Shaping a nanobody against the YafO toxin

The starting design is a nanobody that sets its three binding loops (CDRs) and part of its framework against a patch of helices and loops on YafO, an mRNA interferase toxin from Escherichia coli. All structures and binding outcomes here come from computation, and none from measurement.

Target sequence: MRVFKTKLIRLQLTAEELDALTADFISYKRDGVLPDIFGRDALYDDSFTWPLIKFERVAHIHLANENNPFPPQLRQFSRTNDEAHLVYCQGAFDEQAWLLIAILKPEPHKLARDNNQMHKIGKMAEAFRMRF

Starting nanobody: EVQLVESGGGLVQPGGSLTLSCAASGFTFSDYMMAWYRQAPGKKRELVAAIGASGATNYMDSVKGRFTISRDNAKNSVYLQMNSLRAEDTAVYYCARRNDGPSFSLSWGQGTLVTVSS

Here is the predicted structure of the unmutated complex.
């Protein structure tokens, strides 16, 4: 399993933070183990979603902060701390290829409505998915 | 039901050209990234070219500059223009699309044979 990272997410997180996030993401996608900081995991698919984000199947995981982890049995229903989302996609041609694109915070739903930013995210996903 | 039908294969001399076509049906074609794969005898199927919903393209290194992928959303079709063909381009060429759903899978056409021979 290969997890790639954009320049954008590398600028948002320290190398240590990104390594820890990557390990949690691998544990989640490969093994089905839901890390304490991971909440709801879903495609962007509402009426405000930018077309390229939908076309490239860009998804997001709700992130808890260290003070308010999600209870395991409630993770499909985000209960608290909707302050950060991990934006990611899977390859179009390689099942084992994943891209971590960005962290949206502190207002992730508002940021996901910024069409200029989401277009850039969609282009990163498209470029990755054409190769993987 | 997703259907992909390739055509345009044939016998061509080295240095020659062919245009492959793929007619798509059963889905909203303009929303999907489309790809061409090929498989030579005894070899693994390999990605040749891809075209995104935005029209952006990518090619394997060995075909870059010789092959051009394009799409016509009005005709639900994707094309592969192959120029300067070489013996190593001999293969069955397949049109492909990533399926929706949680499990990874691709939809394929039946393939079209391209033979490059003197």
């Amino acid at each position: 399993m290969r997890v790639f990272k954009t320049k954008l997410i590398r600028l948002q997180l320290t190398a240590e933070e990104l390594d820890a996030l990557t390990a949690d993401f691998i544990s989640y996608k490969r093994d089905g183990v839901l890390p304490d900081i991971f909440g709801r995991d879903a495609l962007y698919d509402d009426s405000f979603t930018w077309p390229l984000i939908k076309f490239e199947r860009v998804a997001h995981i709700h992130l808890a902060n260290e003070n308010n982890p999600f209870p395991p049995q409630l993770r499909q229903f985000s209960r608290t701390n909707d302050e950060a989302h991990l934006v990611y996609c899977q390859g179009a041609f390689d099942e084992q290829a994943w891209l971590l694109i960005a962290i949206l915070k502190p207002e992730p739903h508002k940021l996901a409505r910024d069409n200029n930013q989401m277009h850039k995210i969609g282009k990163m996903a498209e470029a990755f998915r054409m190769r993987f | 039901e997703v259907q992909l039908v390739e055509s345009g294969g044939g016998l061509v001399q080295p240095g020659g050209s062919l245009t492959l076509s793929c007619a798509a049906s059963g889905f909203t074609f303009s929303d999907y990234m489309m790809a061409w794969y090929r498989q030579a005898p005894g070899k693994k199927r390999e990605l040749v070219a891809a075209i995104g919903a935005s029209g952006a393209t990518n090619y394997m290194d060995s075909v870059k500059g010789r092959f051009t992928i394009s799409r016509d959303n009005a005709k639900n079709s994707v094309y592969l223009q192959m120029n300067s063909l070489r013996a190593e381009d001999t293969a069955v060429y397949y049109c492909a699309r990533r399926n929706d759903g949680p499990s990874f899978s691709l939809s394929w056409g039946q393939g079209t044979l391209v033979t490059v021979s003197s």

Numbering is sequential along each chain, with no antibody scheme. The nanobody's Met33, Ala35, Tyr37, Leu47, Ala50 and Phe104 gather around YafO Phe93. Its Asp31 and Ala53 lie against YafO Phe55, while its Ala56 and Asn58 help cover YafO Met130. Among the polar contacts, binder Ser54 hydrogen-bonds to YafO Lys123 and Glu126, and binder Asp100 forms a salt bridge with YafO Arg57. This design is the current lead at the outset, and every mutation is in the nanobody.

What does p.Ser54Thr + p.Ala56Ser do? Predicted binding is reduced. In CDR2, Thr54 keeps serine's hydrogen bonds and adds contact with YafO Leu52, while the binder's new Ser56 bonds to YafO Lys123 and Glu126. However, binder Asp100 loses its salt bridge, which may outweigh these gains.

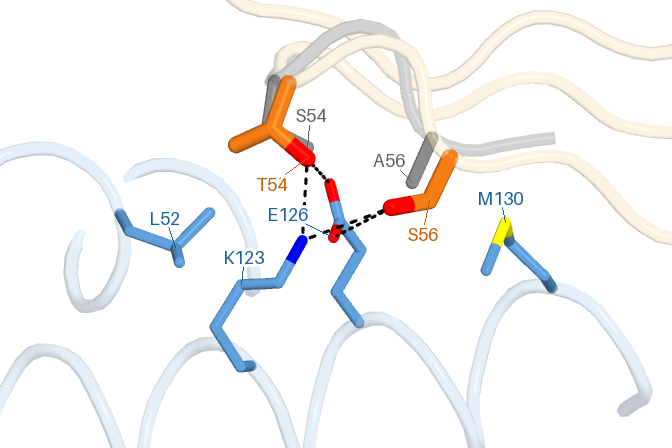
The mutations p.Ser54Thr + p.Ala56Ser, with old side chains in gray, new ones in orange, and YafO Leu52, Lys123, Glu126 and Met130 in blue. Dashes in these pictures mark polar contacts in a single prediction; a bond that most other predictions lack is treated as absent in the text.

How does p.Met33Phe + p.Ala53Glu fare? It is predicted to impair binding severely. Met33 in CDR1 fits against YafO Phe93, Arg129 and Met130, and Ala53 in CDR2 against YafO Phe55. A rigid ring and a charge may suit these largely nonpolar sites poorly, but the candidate has no reliable placement to confirm this.

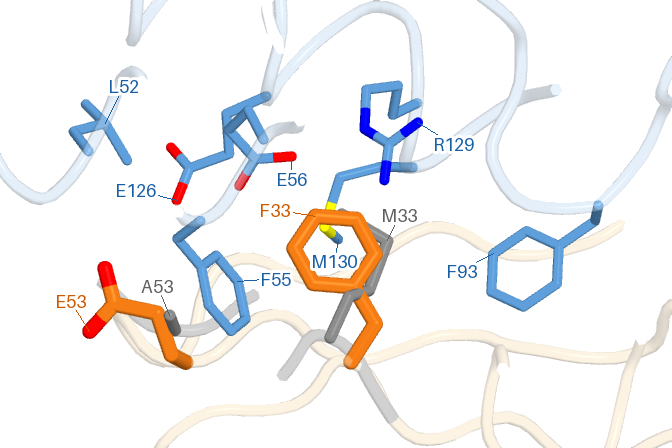
The sites of p.Met33Phe + p.Ala53Glu, with YafO Phe55, Phe93, Arg129 and Met130.

What follows from p.Ala56Ser + p.Asn58Tyr, both in CDR2? Predicted binding is reduced. The serine adds hydrogen bonds to YafO Lys123 and Glu126, and the tyrosine reaches YafO Arg131 as well as Met130. Meanwhile binder Arg98 loses its bond to the backbone of YafO Gly91, though the contacts do not clearly explain the decline.

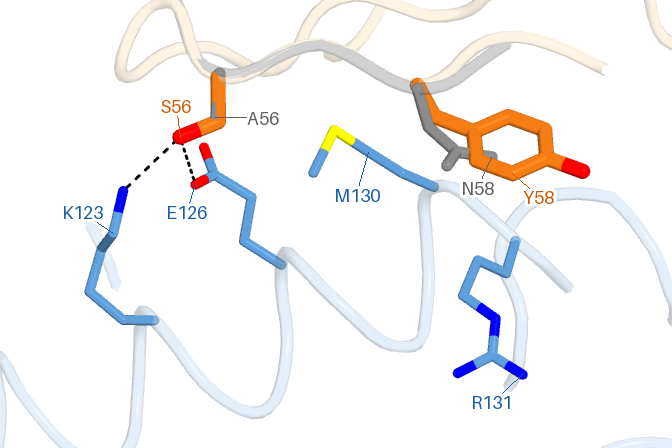
A view of p.Ala56Ser + p.Asn58Tyr with YafO Lys123, Glu126, Met130 and Arg131.

What happens with p.Thr57Trp + p.Arg98Met + p.Gly101Tyr? Predicted binding is greatly reduced, and the docking becomes uncertain. Binder Thr57 and Gly101 only graze YafO Met130 and Arg57, respectively, so there may be no pocket for large rings. Methionine also lacks the polar head of CDR3's Arg98, which bonds to YafO Gln90 and Gly91.

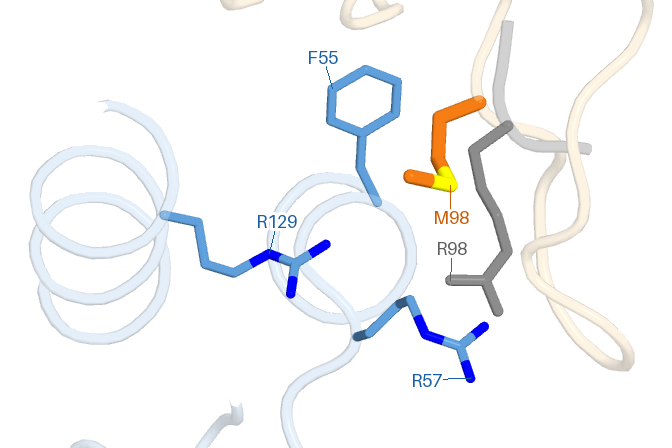
The mutation p.Arg98Met with YafO Phe55, Arg57 and Arg129, the old binder laid onto the new pose.

And p.Ala50Phe + p.Thr57Tyr + p.Phe104Tyr? This set is predicted to impair binding heavily, leaving no dependable pose. In the current lead, Ala50 sits against YafO Phe93 and Met130, and binder Phe104 lies along the target loop from Ala92 to Glu95. A ring replacing that alanine could crowd the interface, although the effects of the three mutations cannot be separated.

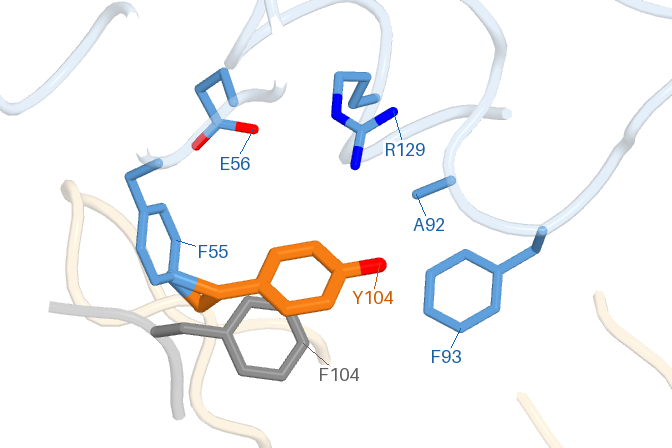
An overlay of the old binder on the new pose at p.Phe104Tyr, with YafO Phe55, Ala92 and Phe93.

Where does p.Asp31Phe + p.Ser54Glu + p.Thr57Phe take the design? Predicted binding is sharply reduced. Binder Phe31 still meets YafO Phe55, and binder Phe57 remains peripheral. The clearest change is that binder Glu54 loses serine's hydrogen bonds to YafO Lys123 and Glu126, plausibly because it is too long and carries the same charge as Glu126.

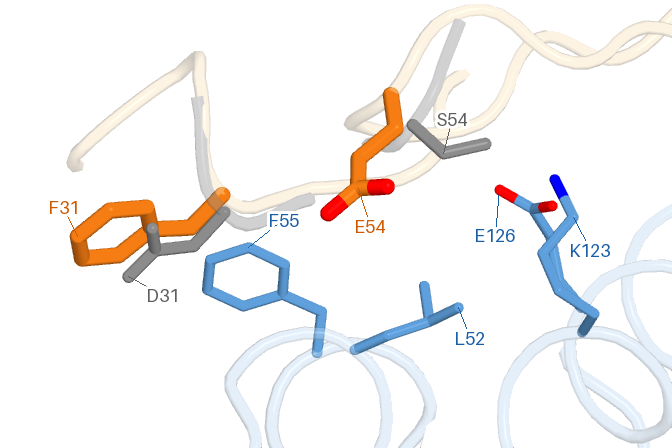
The mutations p.Ser54Glu + p.Asp31Phe with YafO Leu52, Phe55, Lys123 and Glu126.

What is the effect of p.Met33Gln + p.Ala56Trp? Predicted binding is much reduced. Binder Gln33 trades methionine's packing for a hydrogen bond to YafO Arg129, while the tryptophan spreads across YafO Glu56, Ala92, Phe93, Glu126 and Met130. The nanobody shifts, and its Ala35 and Tyr37 leave YafO Phe93. New polar contacts, including a salt bridge from binder Asp31 to YafO Lys54, apparently do not compensate.

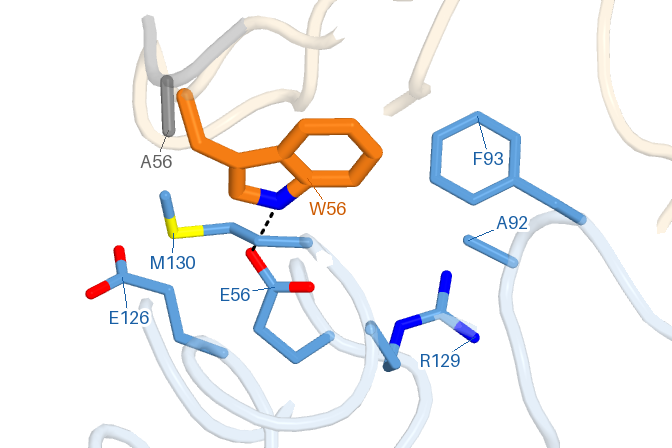
The mutation p.Ala56Trp with YafO Glu56, Phe93, Glu126 and Met130, the old binder superimposed on the new pose.

How about p.Asp31Thr + p.Ala35Tyr + p.Asn58Arg? Predicted binding falls steeply, and no trustworthy arrangement emerges. The original residues touch YafO Phe55, Phe93 and Met130, respectively. Tyrosine at binder position 35 may take up the room that YafO Phe93 needs, but the other mutations could contribute.

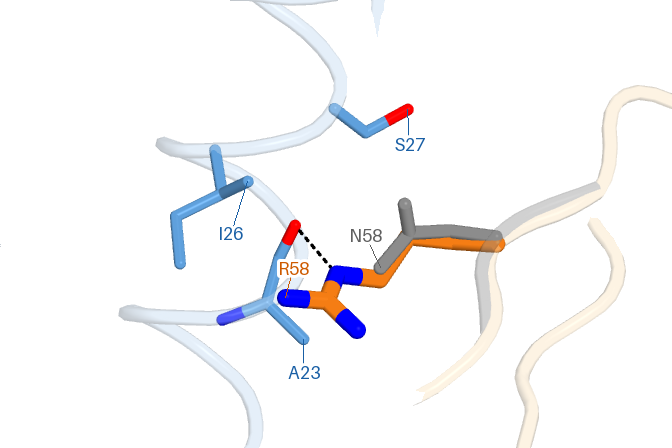
The old binder laid onto the new pose at p.Asn58Arg, with YafO Ala23, Ile26 and Ser27.

What comes of p.Met33Val + p.Ala53Met + p.Arg98Tyr? The combination is predicted to impair binding greatly. It alters all three CDRs, shortening a side chain beside YafO Phe93, lengthening one beside YafO Phe55 and replacing the arginine bonded to YafO Gln90. The resulting pose is too uncertain to reveal which matters.

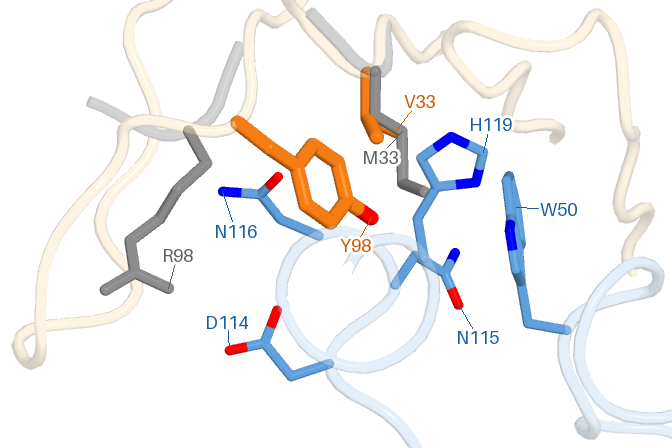
The mutations p.Met33Val + p.Arg98Tyr with YafO Trp50, Asp114, Asn115 and His119, the old binder overlaid on the new pose.

How does the design respond to p.Asn58Gln + p.Phe104Asn + p.Leu106Val? Predicted binding is severely reduced, with no settled placement. Binder Asn58 touches YafO Met130 in the current lead, and binder Leu106 only brushes YafO Ala92 and Phe93. Losing the broad ring of binder Phe104 from that same loop is a plausible cause, though it is not tested alone.

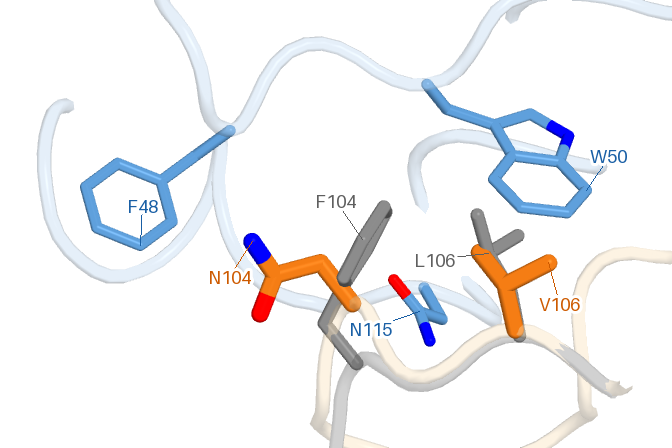
An overlay of the old binder on the new pose at p.Phe104Asn + p.Leu106Val, with YafO Phe48, Trp50 and Asn115.

What does p.Asn58Tyr + p.Gly101Thr bring? Predicted binding is greatly reduced, and the pose is doubtful. Tyrosine beside YafO Met130 allows a defined interface in an earlier candidate, so some suspicion falls on the threonine. Binder Gly101 hardly meets the target, but glycine's flexibility may help CDR3 take its shape.

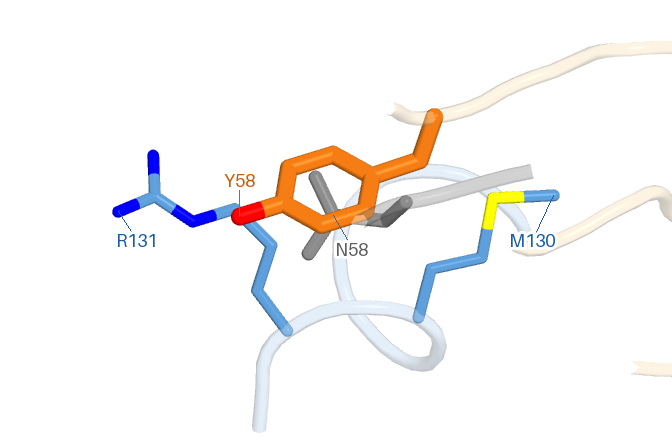
The mutation p.Asn58Tyr with YafO Met130 and Arg131.

And the CDR1 pair p.Asp31Ile + p.Met33His? It is predicted to impair binding substantially. The residues being replaced lie against YafO Phe55 and the patch around YafO Phe93, respectively. Histidine's polar ring may be a poor substitute for flexible, nonpolar methionine, but the new contacts cannot be assigned reliably.

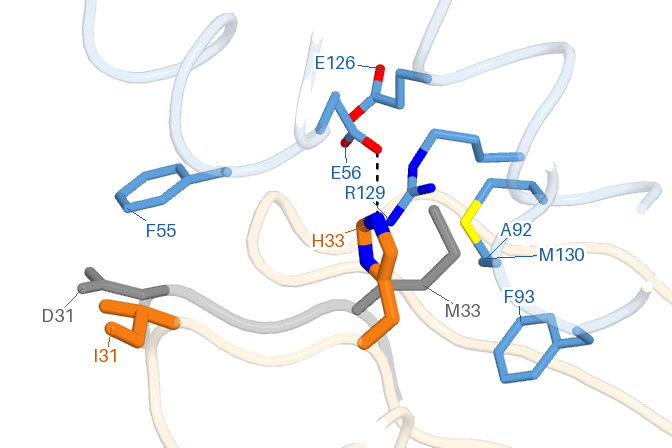
The sites of p.Met33His + p.Asp31Ile, with YafO Phe55, Phe93, Arg129 and Met130.

What results from p.Gly52Tyr + p.Phe104Tyr? Predicted binding drops far below that of the current lead, with no convincing docking. Binder Gly52 lies just within reach of YafO Glu126 and Met130, where a ring may not fit. The added hydroxyl at binder position 104 could also disturb packing along the target's Phe93 loop.

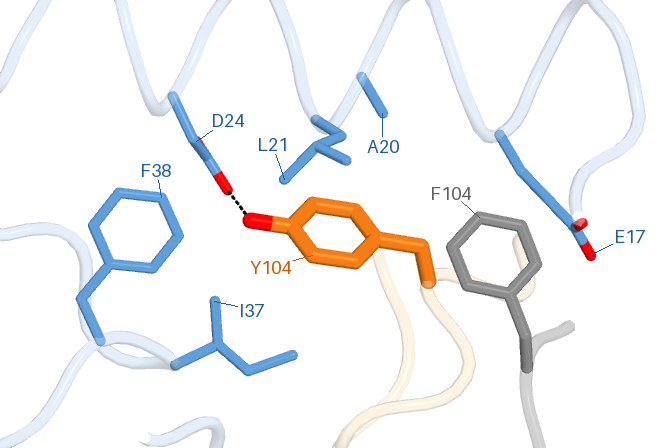
The mutation p.Phe104Tyr with YafO Leu21, Asp24, Ile37 and Phe38, the old binder laid onto the new pose.

How does p.Asp31Asn + p.Met34Ile fare? Predicted binding is improved, and this candidate becomes the current lead. In CDR1, Asn31 rests against YafO Phe55 as aspartate does, while binder position 34 has no consistent target contact before or after. The contacts at these positions do not explain the gain. Removing a charge beside an aromatic ring may help, or isoleucine may support the loop from within.

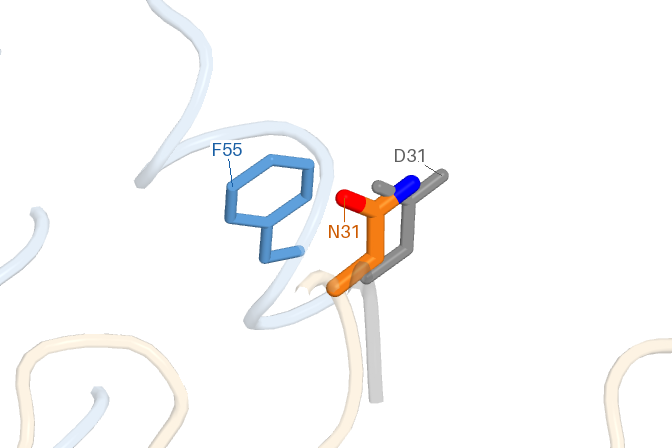
The mutation p.Asp31Asn beside YafO Phe55.

What happens on adding p.Ala53Val + p.Ala56Ser + p.Arg98Pro? Predicted binding is slightly improved, and all three are carried forward. Binder Val53 keeps alanine's contact with YafO Phe55 and its backbone bond to YafO Glu126. Binder Ser56 stays against YafO Met130 and adds a hydrogen bond to YafO Lys123. The proline gives up arginine's hydrogen bonds but lies against YafO Ala92 and Phe93, and it removes a positive charge near YafO Arg57 and Arg129. That relief may contribute, though it is no guarantee, since the candidates with methionine or tyrosine here fare poorly.

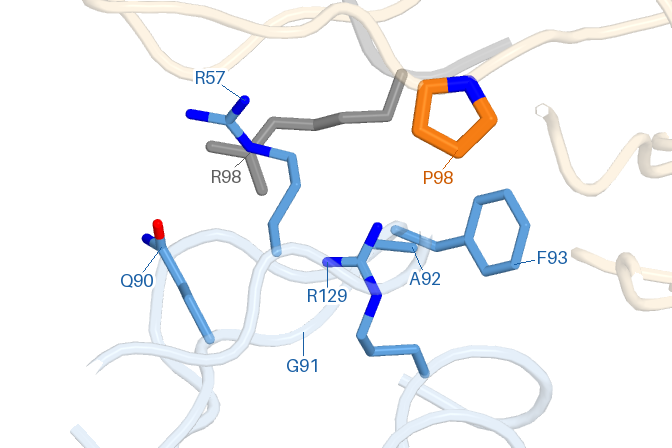
The mutation p.Arg98Pro with YafO Arg57, Gln90, Ala92, Phe93 and Arg129.

What about p.Met33Val + p.Ser54Thr? The pair is predicted to improve binding slightly, and it joins the current lead. The valine retains YafO Phe93 and Met130 but no longer reaches YafO Arg129. The threonine preserves serine's hydrogen bonds and adds packing against YafO Leu52 and Glu126, presumably through its extra methyl group. Binder Val53 also gains YafO Leu52, while binder Leu47 and Ala50 lose YafO Phe93. Both mutations appear in earlier, poorer candidates, so their value seems to depend on the surrounding sequence.

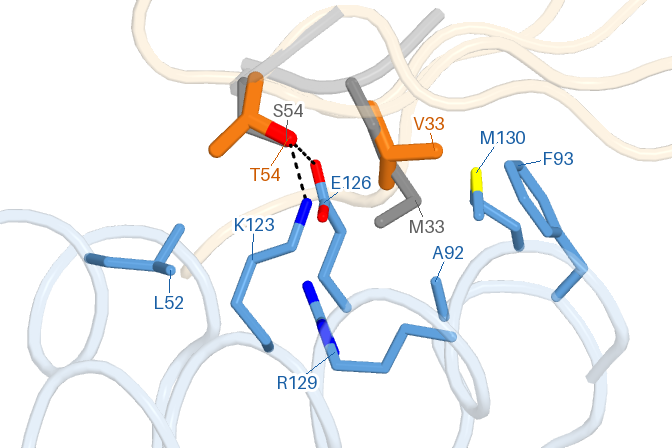
A view of p.Met33Val + p.Ser54Thr with YafO Leu52, Phe93, Lys123, Glu126 and Met130.

What does p.Thr54Asn + p.Leu106Ile do? Predicted binding is greatly reduced. Ile106 in CDR3 touches YafO Phe93 just as leucine now does, but binder Asn54 loses the hydrogen bonds to YafO Lys123 and Glu126. Its neighbor Val53 also loses its hold on YafO Leu52 and Glu126. New bonds from binder Ser56 and Asn58 do not rescue the candidate, which suggests that position 54 needs a short hydroxyl side chain.

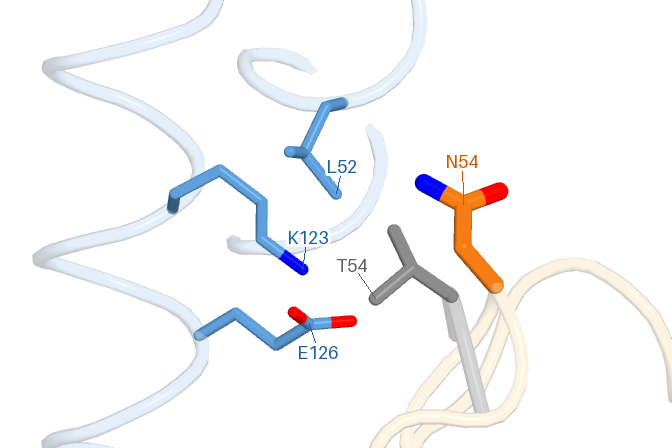
The mutation p.Thr54Asn with YafO Leu52, Lys123 and Glu126.

How does p.Asn31Ile + p.Asp100Arg compare? Predicted binding is essentially unchanged, so the current lead stays. The isoleucine maintains contact with YafO Phe55. Binder Arg100 forfeits the salt bridge to YafO Arg57 but keeps the backbone bond to it, lies against YafO Phe55 and Arg57, and bonds to the backbone of that phenylalanine. The gains and losses may roughly cancel.

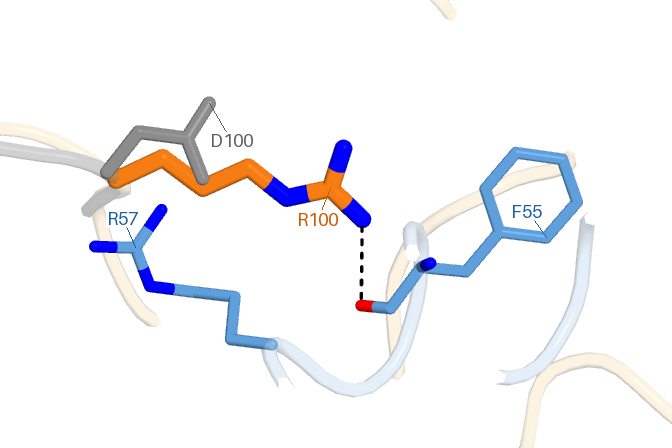
The mutation p.Asp100Arg with YafO Phe55 and Arg57.

What follows from p.Asn31Asp + p.Ser56Phe? It is predicted to impair binding severely, and the nanobody cannot be placed with confidence. The aspartate restores a charge beside YafO Phe55, while the phenylalanine removes the hydroxyl bonded to YafO Lys123 and adds bulk near YafO Met130. Together with the earlier tryptophan, this suggests limited room at binder position 56.

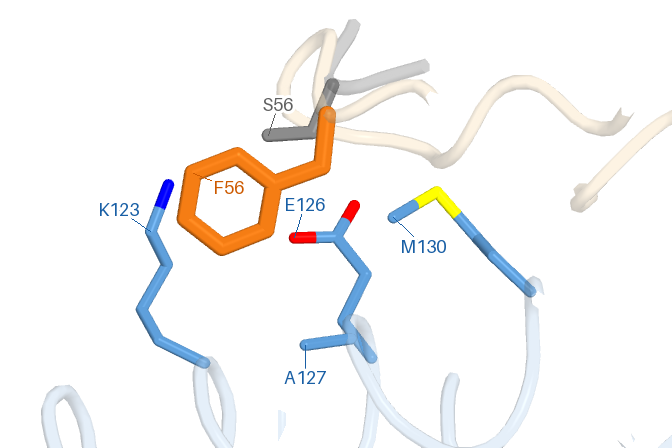
The mutation p.Ser56Phe with YafO Lys123, Glu126, Ala127 and Met130.

The best design overall carries p.Asp31Asn + p.Met33Val + p.Met34Ile + p.Ala53Val + p.Ser54Thr + p.Ala56Ser + p.Arg98Pro. Its predicted binding is greatly improved over the start, and its interface is modelled with confidence.

Final nanobody: EVQLVESGGGLVQPGGSLTLSCAASGFTFSNYVIAWYRQAPGKKRELVAAIGVTGSTNYMDSVKGRFTISRDNAKNSVYLQMNSLRAEDTAVYYCARPNDGPSFSLSWGQGTLVTVSS

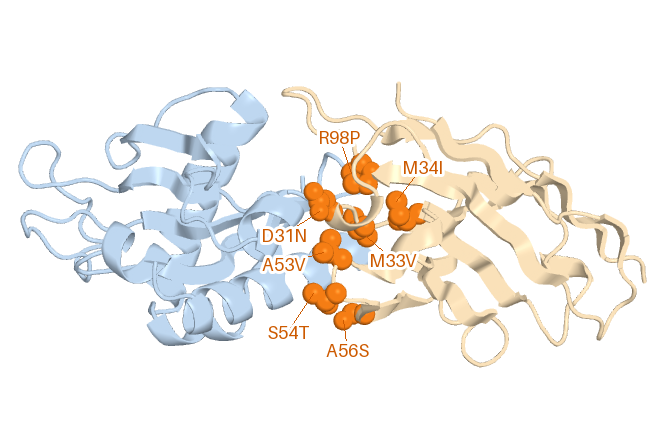
The whole final complex, with YafO in pale blue, the nanobody in pale orange and the side chains that differ from the start as orange spheres.

Against this target, the predictions favor a close, mostly nonpolar fit around YafO Phe93 and Met130. The binder supplies it with compact residues at 33, 35, 50 and 98, backed by Tyr37, Phe104 and Leu106. At YafO Lys123 and Glu126, they favor serine or threonine at binder position 54, with a small neighbor such as serine at 56. Near YafO Phe55, they lean toward an uncharged binder residue at 31 and a small hydrophobic one at 53. The salt bridge from binder Asp100 appears replaceable when other contacts take over.

The predictions disfavor candidates with large rings at binder positions 35, 50, 52, 56 or 57, aromatic or polar residues at 33, glutamate or asparagine at 54, or a replacement for Phe104. Because every candidate combines mutations, these preferences are inferences. Taken together, they favor compact substitutions that keep YafO Phe93 enclosed and preserve the hydrogen bonds to YafO Lys123 and Glu126.